Client: The target is an EthD domain-containing protein from an unclassified Microbacterium, possibly just one domain of it: MAEQKRRGLLHVQMDIAPEHEDELNTWYWQEHLPERLAVPGFLSGRRFEIVDGGPPKYLAIYDLEDVSVLDSPEYQRLINPPDPRTKEIGRMLNTNIRRVYVEIPRLEA

The starting binder is a nanobody: QVQLQESGGGLVQAGGSLRLSCAASGGTSSIRFMAWFRQAPGKAREFAAGILANGLFKDYEDSVKGRFTISRDNAKNTMYLQMNSLKPEDTAVYYCAAAEFFRYRYRKPESGFDYWGKGTQVTVSS

Structure prediction before any mutation:
């Protein structure tokens, strides 16, 4: 069992009506992001807004030690069930696209 | 069983500084989040600052932002609160708290915290 685990990436895009953007951004920074960063194996989390290419407007990217982090008891306990605030925000979203990736290893020279 | 011990409180003149310490012992690898709460005379216990054990997130109550700095030394299992530009309004008992599971409401003392210290008094004279 000498095989190294590949880094994972959690990629989430969201869109919401303009009148709800402040609420989304406040909730994301104060609640949603720190909750994910507290899970063992979440290595970082950053948020972006789009400047070119069209909606969805918001992107969050999380680096993961490996994708199995998303099956961990700590992550599952966080999302099952989601807290009432997360459910409320979820109902307000126009778009919520979630994708999980593994890093493609670099070729050695 | 995790035990938390605060130190570093005392009397200081307004404008001064203090550094609080919270040493954690016993099963500390399960701790995910640590925080300082404070309770002024006649007031409810309120969140002052918090930090994830992995250092990826820090949070501060608005009235202390820019004056207080939270940090943690994982090798010593010790959390610190550097308090600068102290005001009489900062007078309170400061409590260390720790949680094994981190979720929303960490700013409320009645939710989510598994362990509490006994507190250390900070008094800021005018």
């Amino acid at each position: 069992m000498a095989e190294q685990k590949r880094r994972g990436l959690l990629h989430v895009q969201m869109d919401i009506a303009p009148e709800h953007e402040d609420e989304l951004n406040t909730w994301y920074w104060q609640e949603h992001l720190p909750e994910r960063l507290a899970v063992p194996g979440f290595l970082s989390g950053r948020r972006f807004e789009i400047v070119d290419g069209g909606p969805p407007k918001y992107l969050a990217i999380y680096d993961l030690e490996d994708v199995s982090v998303l099956d961990s008891p700590e992550y599952q306990r966080l999302i099952n069930p989601p807290d009432p605030r997360t459910k409320e925000i979820g109902r307000m979203l126009n778009t919520n696209i979630r994708r999980v990736y593994v890093e493609i290893p670099r070729l050695e020279a | 069983q995790v035990q938390l011990q605060e130190s570093g409180g005392g009397l200081v003149q307004a404008g001064g500084s203090l550094r609080l310490s919270c040493a954690a012992s016993g099963g500390t690898s399960s701790i995910r989040f640590m925080a300082w709460f404070r309770q002024a005379p006649g007031k409810a216990r309120e969140f002052a600052a918090g930090i994830l054990a992995n250092g990826l997130f820090k949070d501060y109550e608005d009235s202390v932002k820019g004056r207080f700095t939270i940090s943690r030394d994982n090798a010593k299992n010790t959390m610190y609160l550097q308090m600068n530009s102290l005001k009489p309004e900062d007078t309170a008992v400061y409590y260390c708290a720790a949680a094994e599971f981190f979720r929303y409401r960490y700013r409320k003392p009645e939710s989510g915290f598994d362990y509490w210290g006994k507190g250390t008094q900070v008094t800021v004279s005018s």

Where does it sit?

Consultant: Mainly against two helical stretches of the target, Gln30 to Ala38 and Glu74 to Leu78, beside a loop carrying Pro81 and Asp83. Numbering is sequential along each chain, with no antibody scheme. All structures and outcomes here are computed, and none has been checked by experiment. Each trial is compared with the parent, the best design up to that point.

Client: What does R32Q/K108G do?

Consultant: Predicted affinity rises, and this becomes the parent. In CDR1, Arg32 gives up a salt bridge with the target's Glu74, and Gln32 rests against Ala38 instead. The binder's Tyr104 also reaches the target's Gln30. Position 108, in CDR3, has no lasting contact either way. Neither change can be credited alone, but the Glu74 bridge appears dispensable.

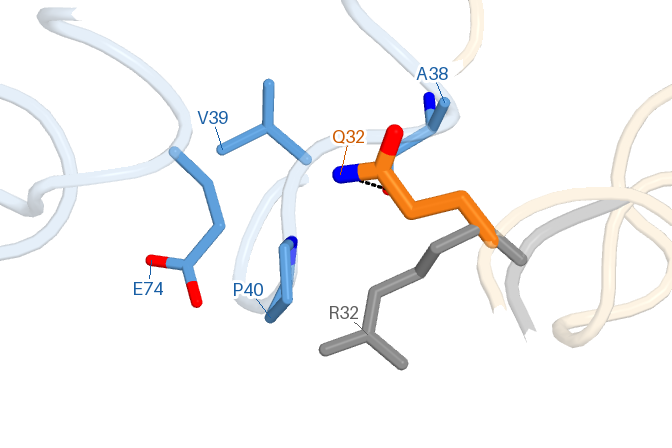
R32Q near the target's Ala38, Val39, Pro40 and Glu74, with the old side chain gray, the new one orange and target residues blue. Dashes in these pictures mark polar contacts in a single prediction; the text counts only contacts that most of the models share.

Client: And F102T, in CDR3?

Consultant: It is predicted to bind worse. Phe102 lies across the target's Pro34, Glu35 and Ala38, and the small, polar threonine misses Pro34. The binder's Tyr104 loses its contact with Glu31 and its backbone hydrogen bond to Glu35, while Phe101 leaves Leu78. CDR2 gains some packing, apparently too little to compensate, so Phe102 stays.

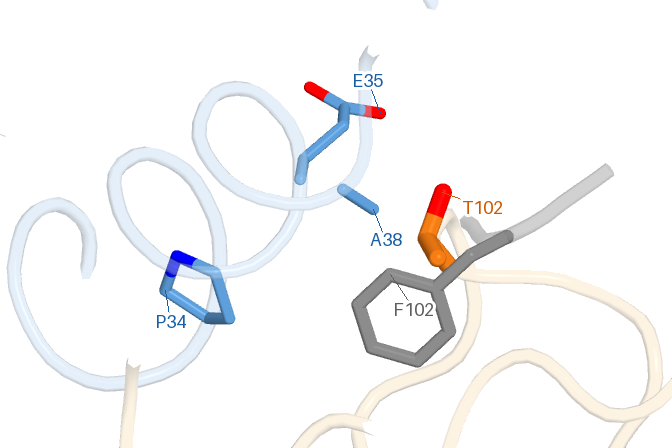
F102T beside the target's Pro34, Glu35 and Ala38.

Client: How does F57M fare in CDR2?

Consultant: It comes out behind in the prediction. Methionine touches the target's Pro34 just as Phe57 does, though the binder's Tyr104 slips off Gln30. A flat aromatic face may suit the proline ring better than a flexible chain.

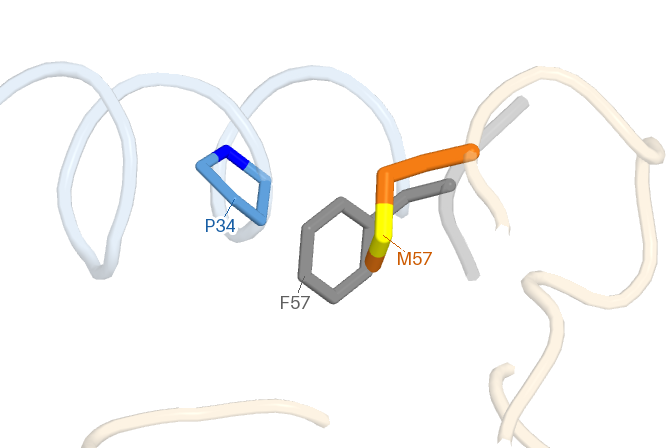
F57M with the target's Pro34.

Client: What about F102I?

Consultant: Predicted affinity falls. Isoleucine keeps the target's Pro34 but reaches neither Glu35 nor Ala38. The binder's Phe57 picks up Trp29, while Tyr104 loses Gln30. Being hydrophobic seems insufficient at 102; the breadth of the ring probably matters.

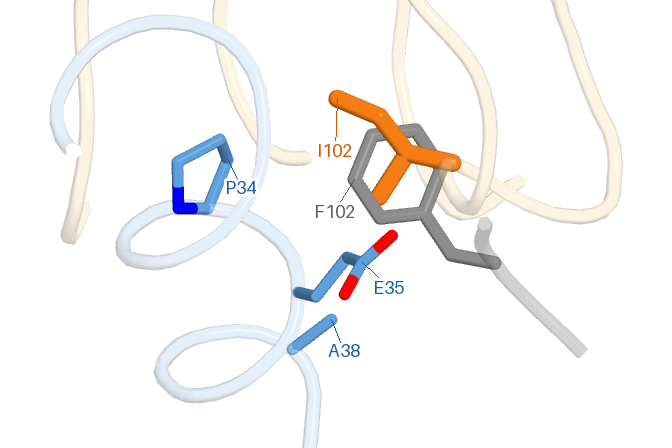
F102I next to the target's Pro34, Glu35 and Ala38.

Client: What happens with F102M/R103T?

Consultant: The pair is predicted to bind far worse, and the nanobody can no longer be placed reliably. In the parent, Arg103 of CDR3 forms a salt bridge with the target's Asp83, lies against Glu35 and Leu78, and hydrogen-bonds to the backbone of Arg77, Leu78 and Pro81. Threonine has neither that reach nor that charge, but the Phe102 ring goes too, so the blame cannot be divided.

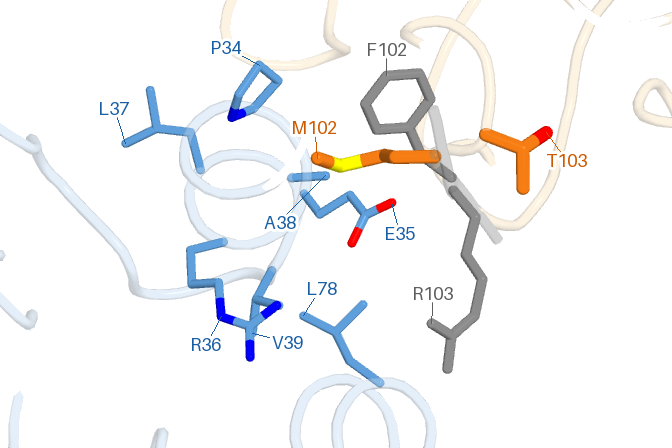
F102M/R103T laid onto the parent's pose, with the target's Pro34 to Val39 and Leu78.

Client: And F101L/F102Y?

Consultant: That is predicted to destabilize the complex. Tyr102 keeps the ring's contacts and adds a hydrogen bond to the backbone of the target's Gln30. Leu101, however, loses the hold Phe101 has on Arg77 and Leu78, and the binder's Arg103 lets go of Leu78 and Pro81. Phe101 may help seat that arginine, although neither change is tested alone.

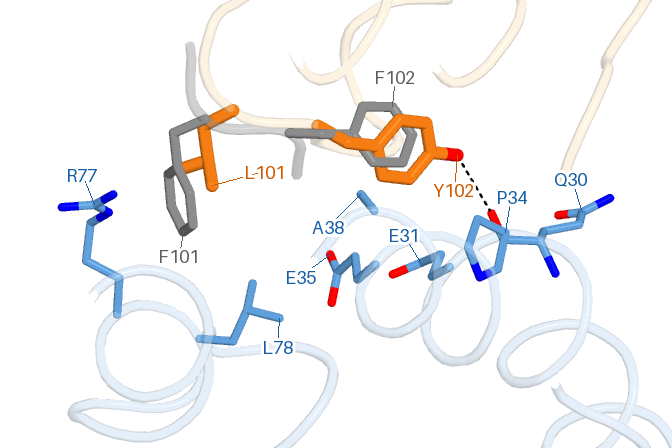
F101L/F102Y with target residues including Gln30, Pro34, Arg77 and Leu78.

Client: What does R103L do by itself?

Consultant: Predicted affinity falls sharply, with no dependable binding pose. Leucine offers a hydrocarbon surface, but it cannot pair with the target's Asp83 or donate side-chain hydrogen bonds to backbone carbonyls. That suggests the arginine's charged tip is what counts.

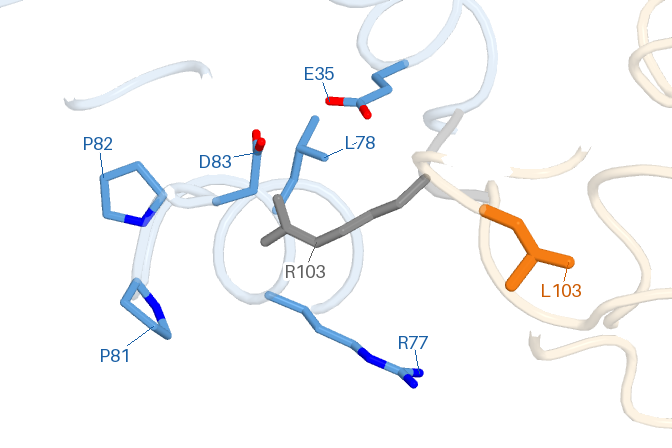
R103L laid onto the parent's pose, near the target's Glu35, Arg77, Leu78 and Pro81 to Asp83.

Client: And R103E?

Consultant: It comes out far behind in the prediction, again without a trustworthy pose. Glutamate is polar, but in the arginine's place it would face the target's Glu35, Asp83 and backbone oxygens, surroundings that should favor positive charge. The parent remains R32Q/K108G.

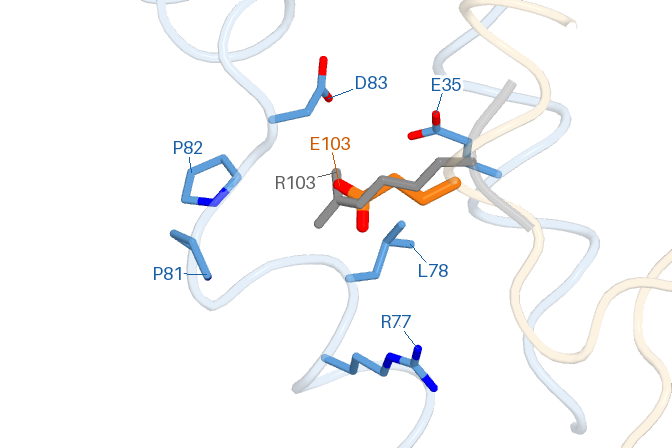
R103E laid onto the parent's pose, near the target's Glu35, Arg77, Leu78 and Pro81 to Asp83.

Client: How about Y106H, further along CDR3?

Consultant: It is predicted to bind better and is carried forward. Neither tyrosine nor histidine stays in touch with the target. The binder's Arg105 gains packing against the target's Arg85, while Arg103 loses packing against Leu78. Those shifts do not clearly explain the gain, which may involve the loop's shape.

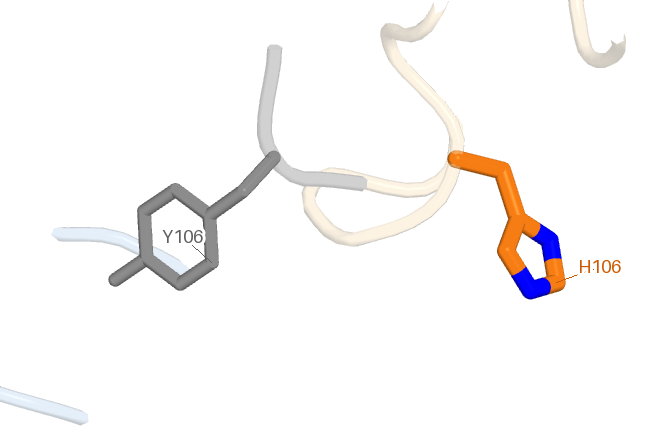
Y106H, with the old binder laid onto the new pose and no target residue close enough to draw.

Client: What does R105L give?

Consultant: The prediction puts it behind the parent. Arg105 forms a salt bridge with the target's Glu31 and lies against Arg85, despite their like charges. Leucine engages neither. The binder's Arg103 gains contacts with Glu35 and Arg77, but losing the charge pair probably outweighs them, and Arg105 stays.

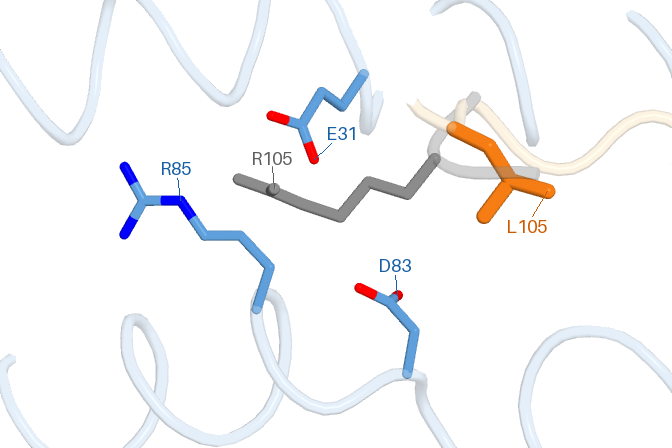
R105L with the target's Glu31, Asp83 and Arg85.

Client: And P109L?

Consultant: This is predicted to stabilize the complex and joins the parent. Position 109, in CDR3, makes no persistent target contact before or after. The binder's Arg105, though, switches its salt bridge from Glu31 to Asp83 and is no longer close to the target's positive Arg85. Removing proline's backbone constraint may let the loop find that arrangement.

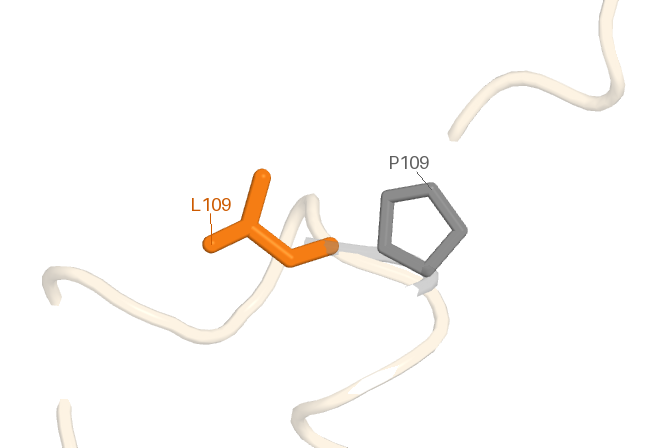
P109L, with no target residue close enough to draw.

Client: What comes of F57L/Y104H?

Consultant: Predicted affinity falls. Leu57 still touches the target's Pro34. His104 keeps the tyrosine's contacts with Gln30, Glu31 and Glu35, and adds a hydrogen bond to the Gln30 backbone. The contacts therefore do not explain the loss. Both side chains shrink and may cover less surface, but either could be responsible.

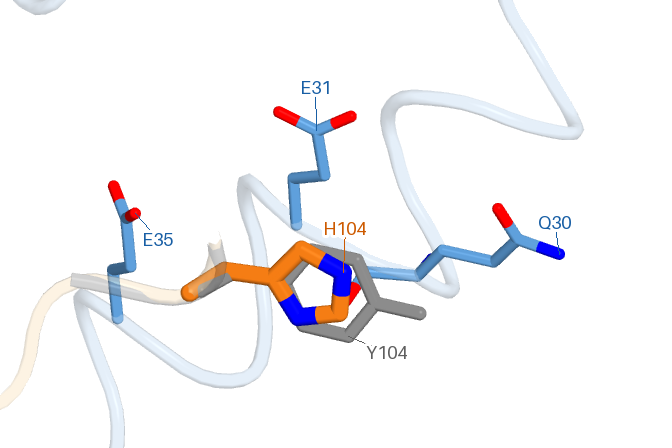
Y104H beside the target's Gln30, Glu31 and Glu35.

Client: How does F102R do?

Consultant: It is predicted to bind much worse. Arg102 holds none of the phenylalanine's contacts and forms no steady pair with the target's Glu35. The nanobody shifts: its Phe57 gains Trp29, Leu33 and Leu37, while Gln32 leaves Ala38 and Tyr104 leaves Glu31. The largely nonpolar patch at Pro34 and Ala38 seems a poor home for a charge.

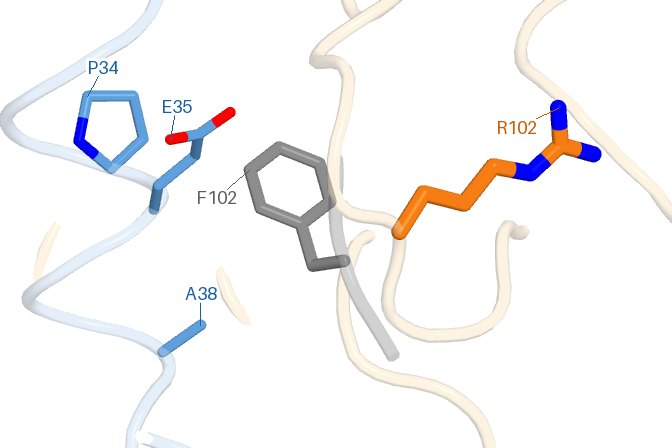
F102R with the target's Pro34, Glu35 and Ala38.

Client: And K58T, in CDR2?

Consultant: Predicted affinity is essentially unchanged. Neither lysine nor threonine engages the target consistently, which fits a position with little role at the interface. The parent keeps Lys58.

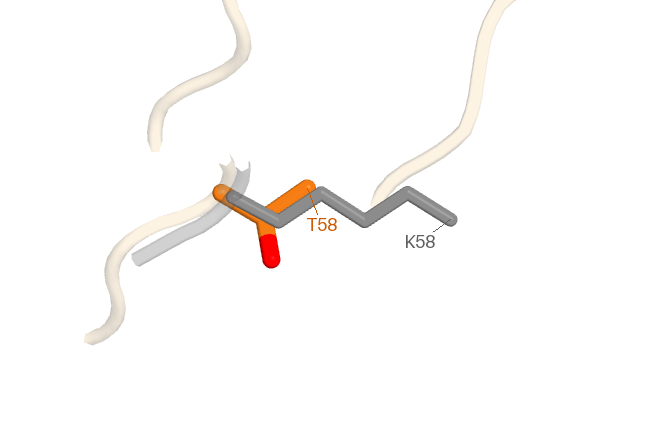
K58T, with no target residue near enough to show.

Client: What about L52F?

Consultant: It is predicted to destabilize the complex severely. Leu52, in CDR2, sits against the target's Leu37 and Ala38; phenylalanine keeps both and adds Pro34. The contacts alone do not account for the drop. The larger ring may crowd a surface already shared with the binder's Phe57 and Phe102.

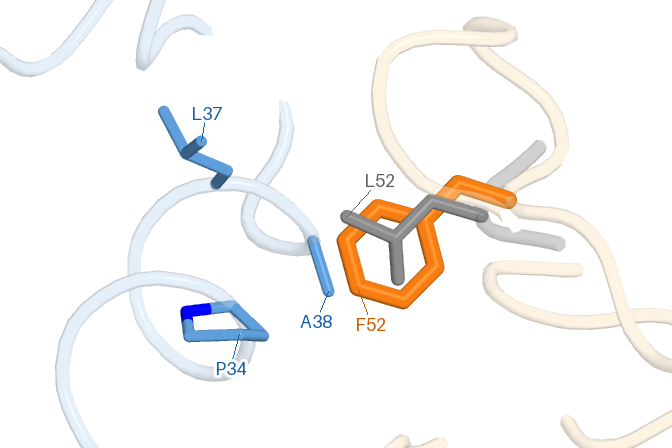
L52F against the target's Pro34, Leu37 and Ala38.

Client: And R103D?

Consultant: Predicted affinity falls steeply. In this parent, Arg103 forms salt bridges with the target's Glu35 and Asp83 and hydrogen-bonds to the Leu78 backbone. Aspartate loses all of that and puts a negative charge near Glu35. The binder's Arg105 also loses its bridge to Asp83, and a new contact from Leu56 to the target's Leu43 seems to offer little in return.

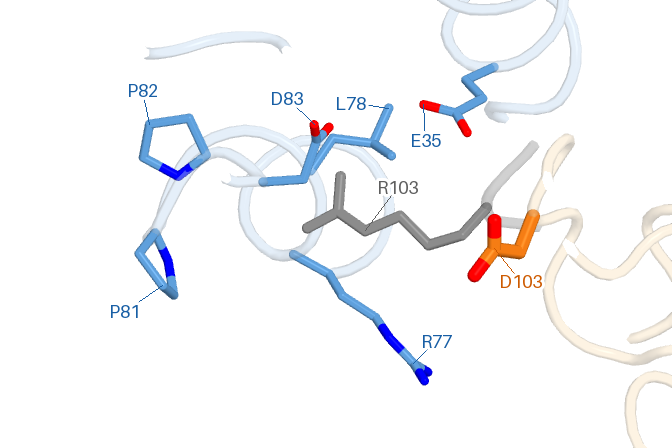
R103D near the target's Glu35, Arg77, Leu78 and Pro81 to Asp83.

Client: Which design is best overall?

Consultant: The one carrying R32Q/Y106H/K108G/P109L. It is predicted to bind far better than the start, with a confidently modelled interface. Its sequence is: QVQLQESGGGLVQAGGSLRLSCAASGGTSSIQFMAWFRQAPGKAREFAAGILANGLFKDYEDSVKGRFTISRDNAKNTMYLQMNSLKPEDTAVYYCAAAEFFRYRHRGLESGFDYWGKGTQVTVSS

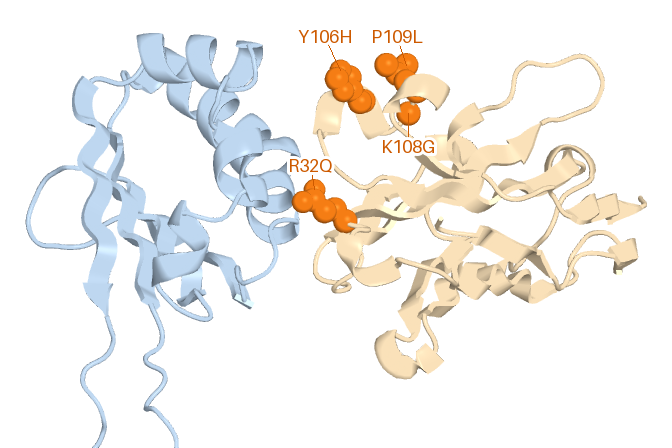
The whole final complex, with the target pale blue, the binder pale orange and side chains that differ from the start as orange spheres.

Client: So what does this target want from a binder?

Consultant: The predictions favor a nonpolar cover over the target's Pro34, Leu37 and Ala38, with positive charge facing Glu35 and Asp83. On the binder, that means a broad ring at 102, phenylalanine at 57 and the more compact leucine at 52. Arginine at 103 supplies both charge and hydrogen bonds, and Arg105 adds a second bridge to Asp83.

Phe101 against the target's Arg77 and Leu78, and Tyr104 along Gln30, Glu31 and Glu35, look worth keeping, though they are changed only in pairs. The binder's Asn54 and Leu56 hold Leu37, and Gln32 touches Ala38, but what each contributes is not isolated.

The predictions disfavor neutral or acidic replacements at 103, smaller or charged side chains at 102, leucine at 105 and extra bulk at 52. They favor preserving that core and adjusting nearby CDR3 positions, such as 106 and 109, that make no steady contact with the target themselves.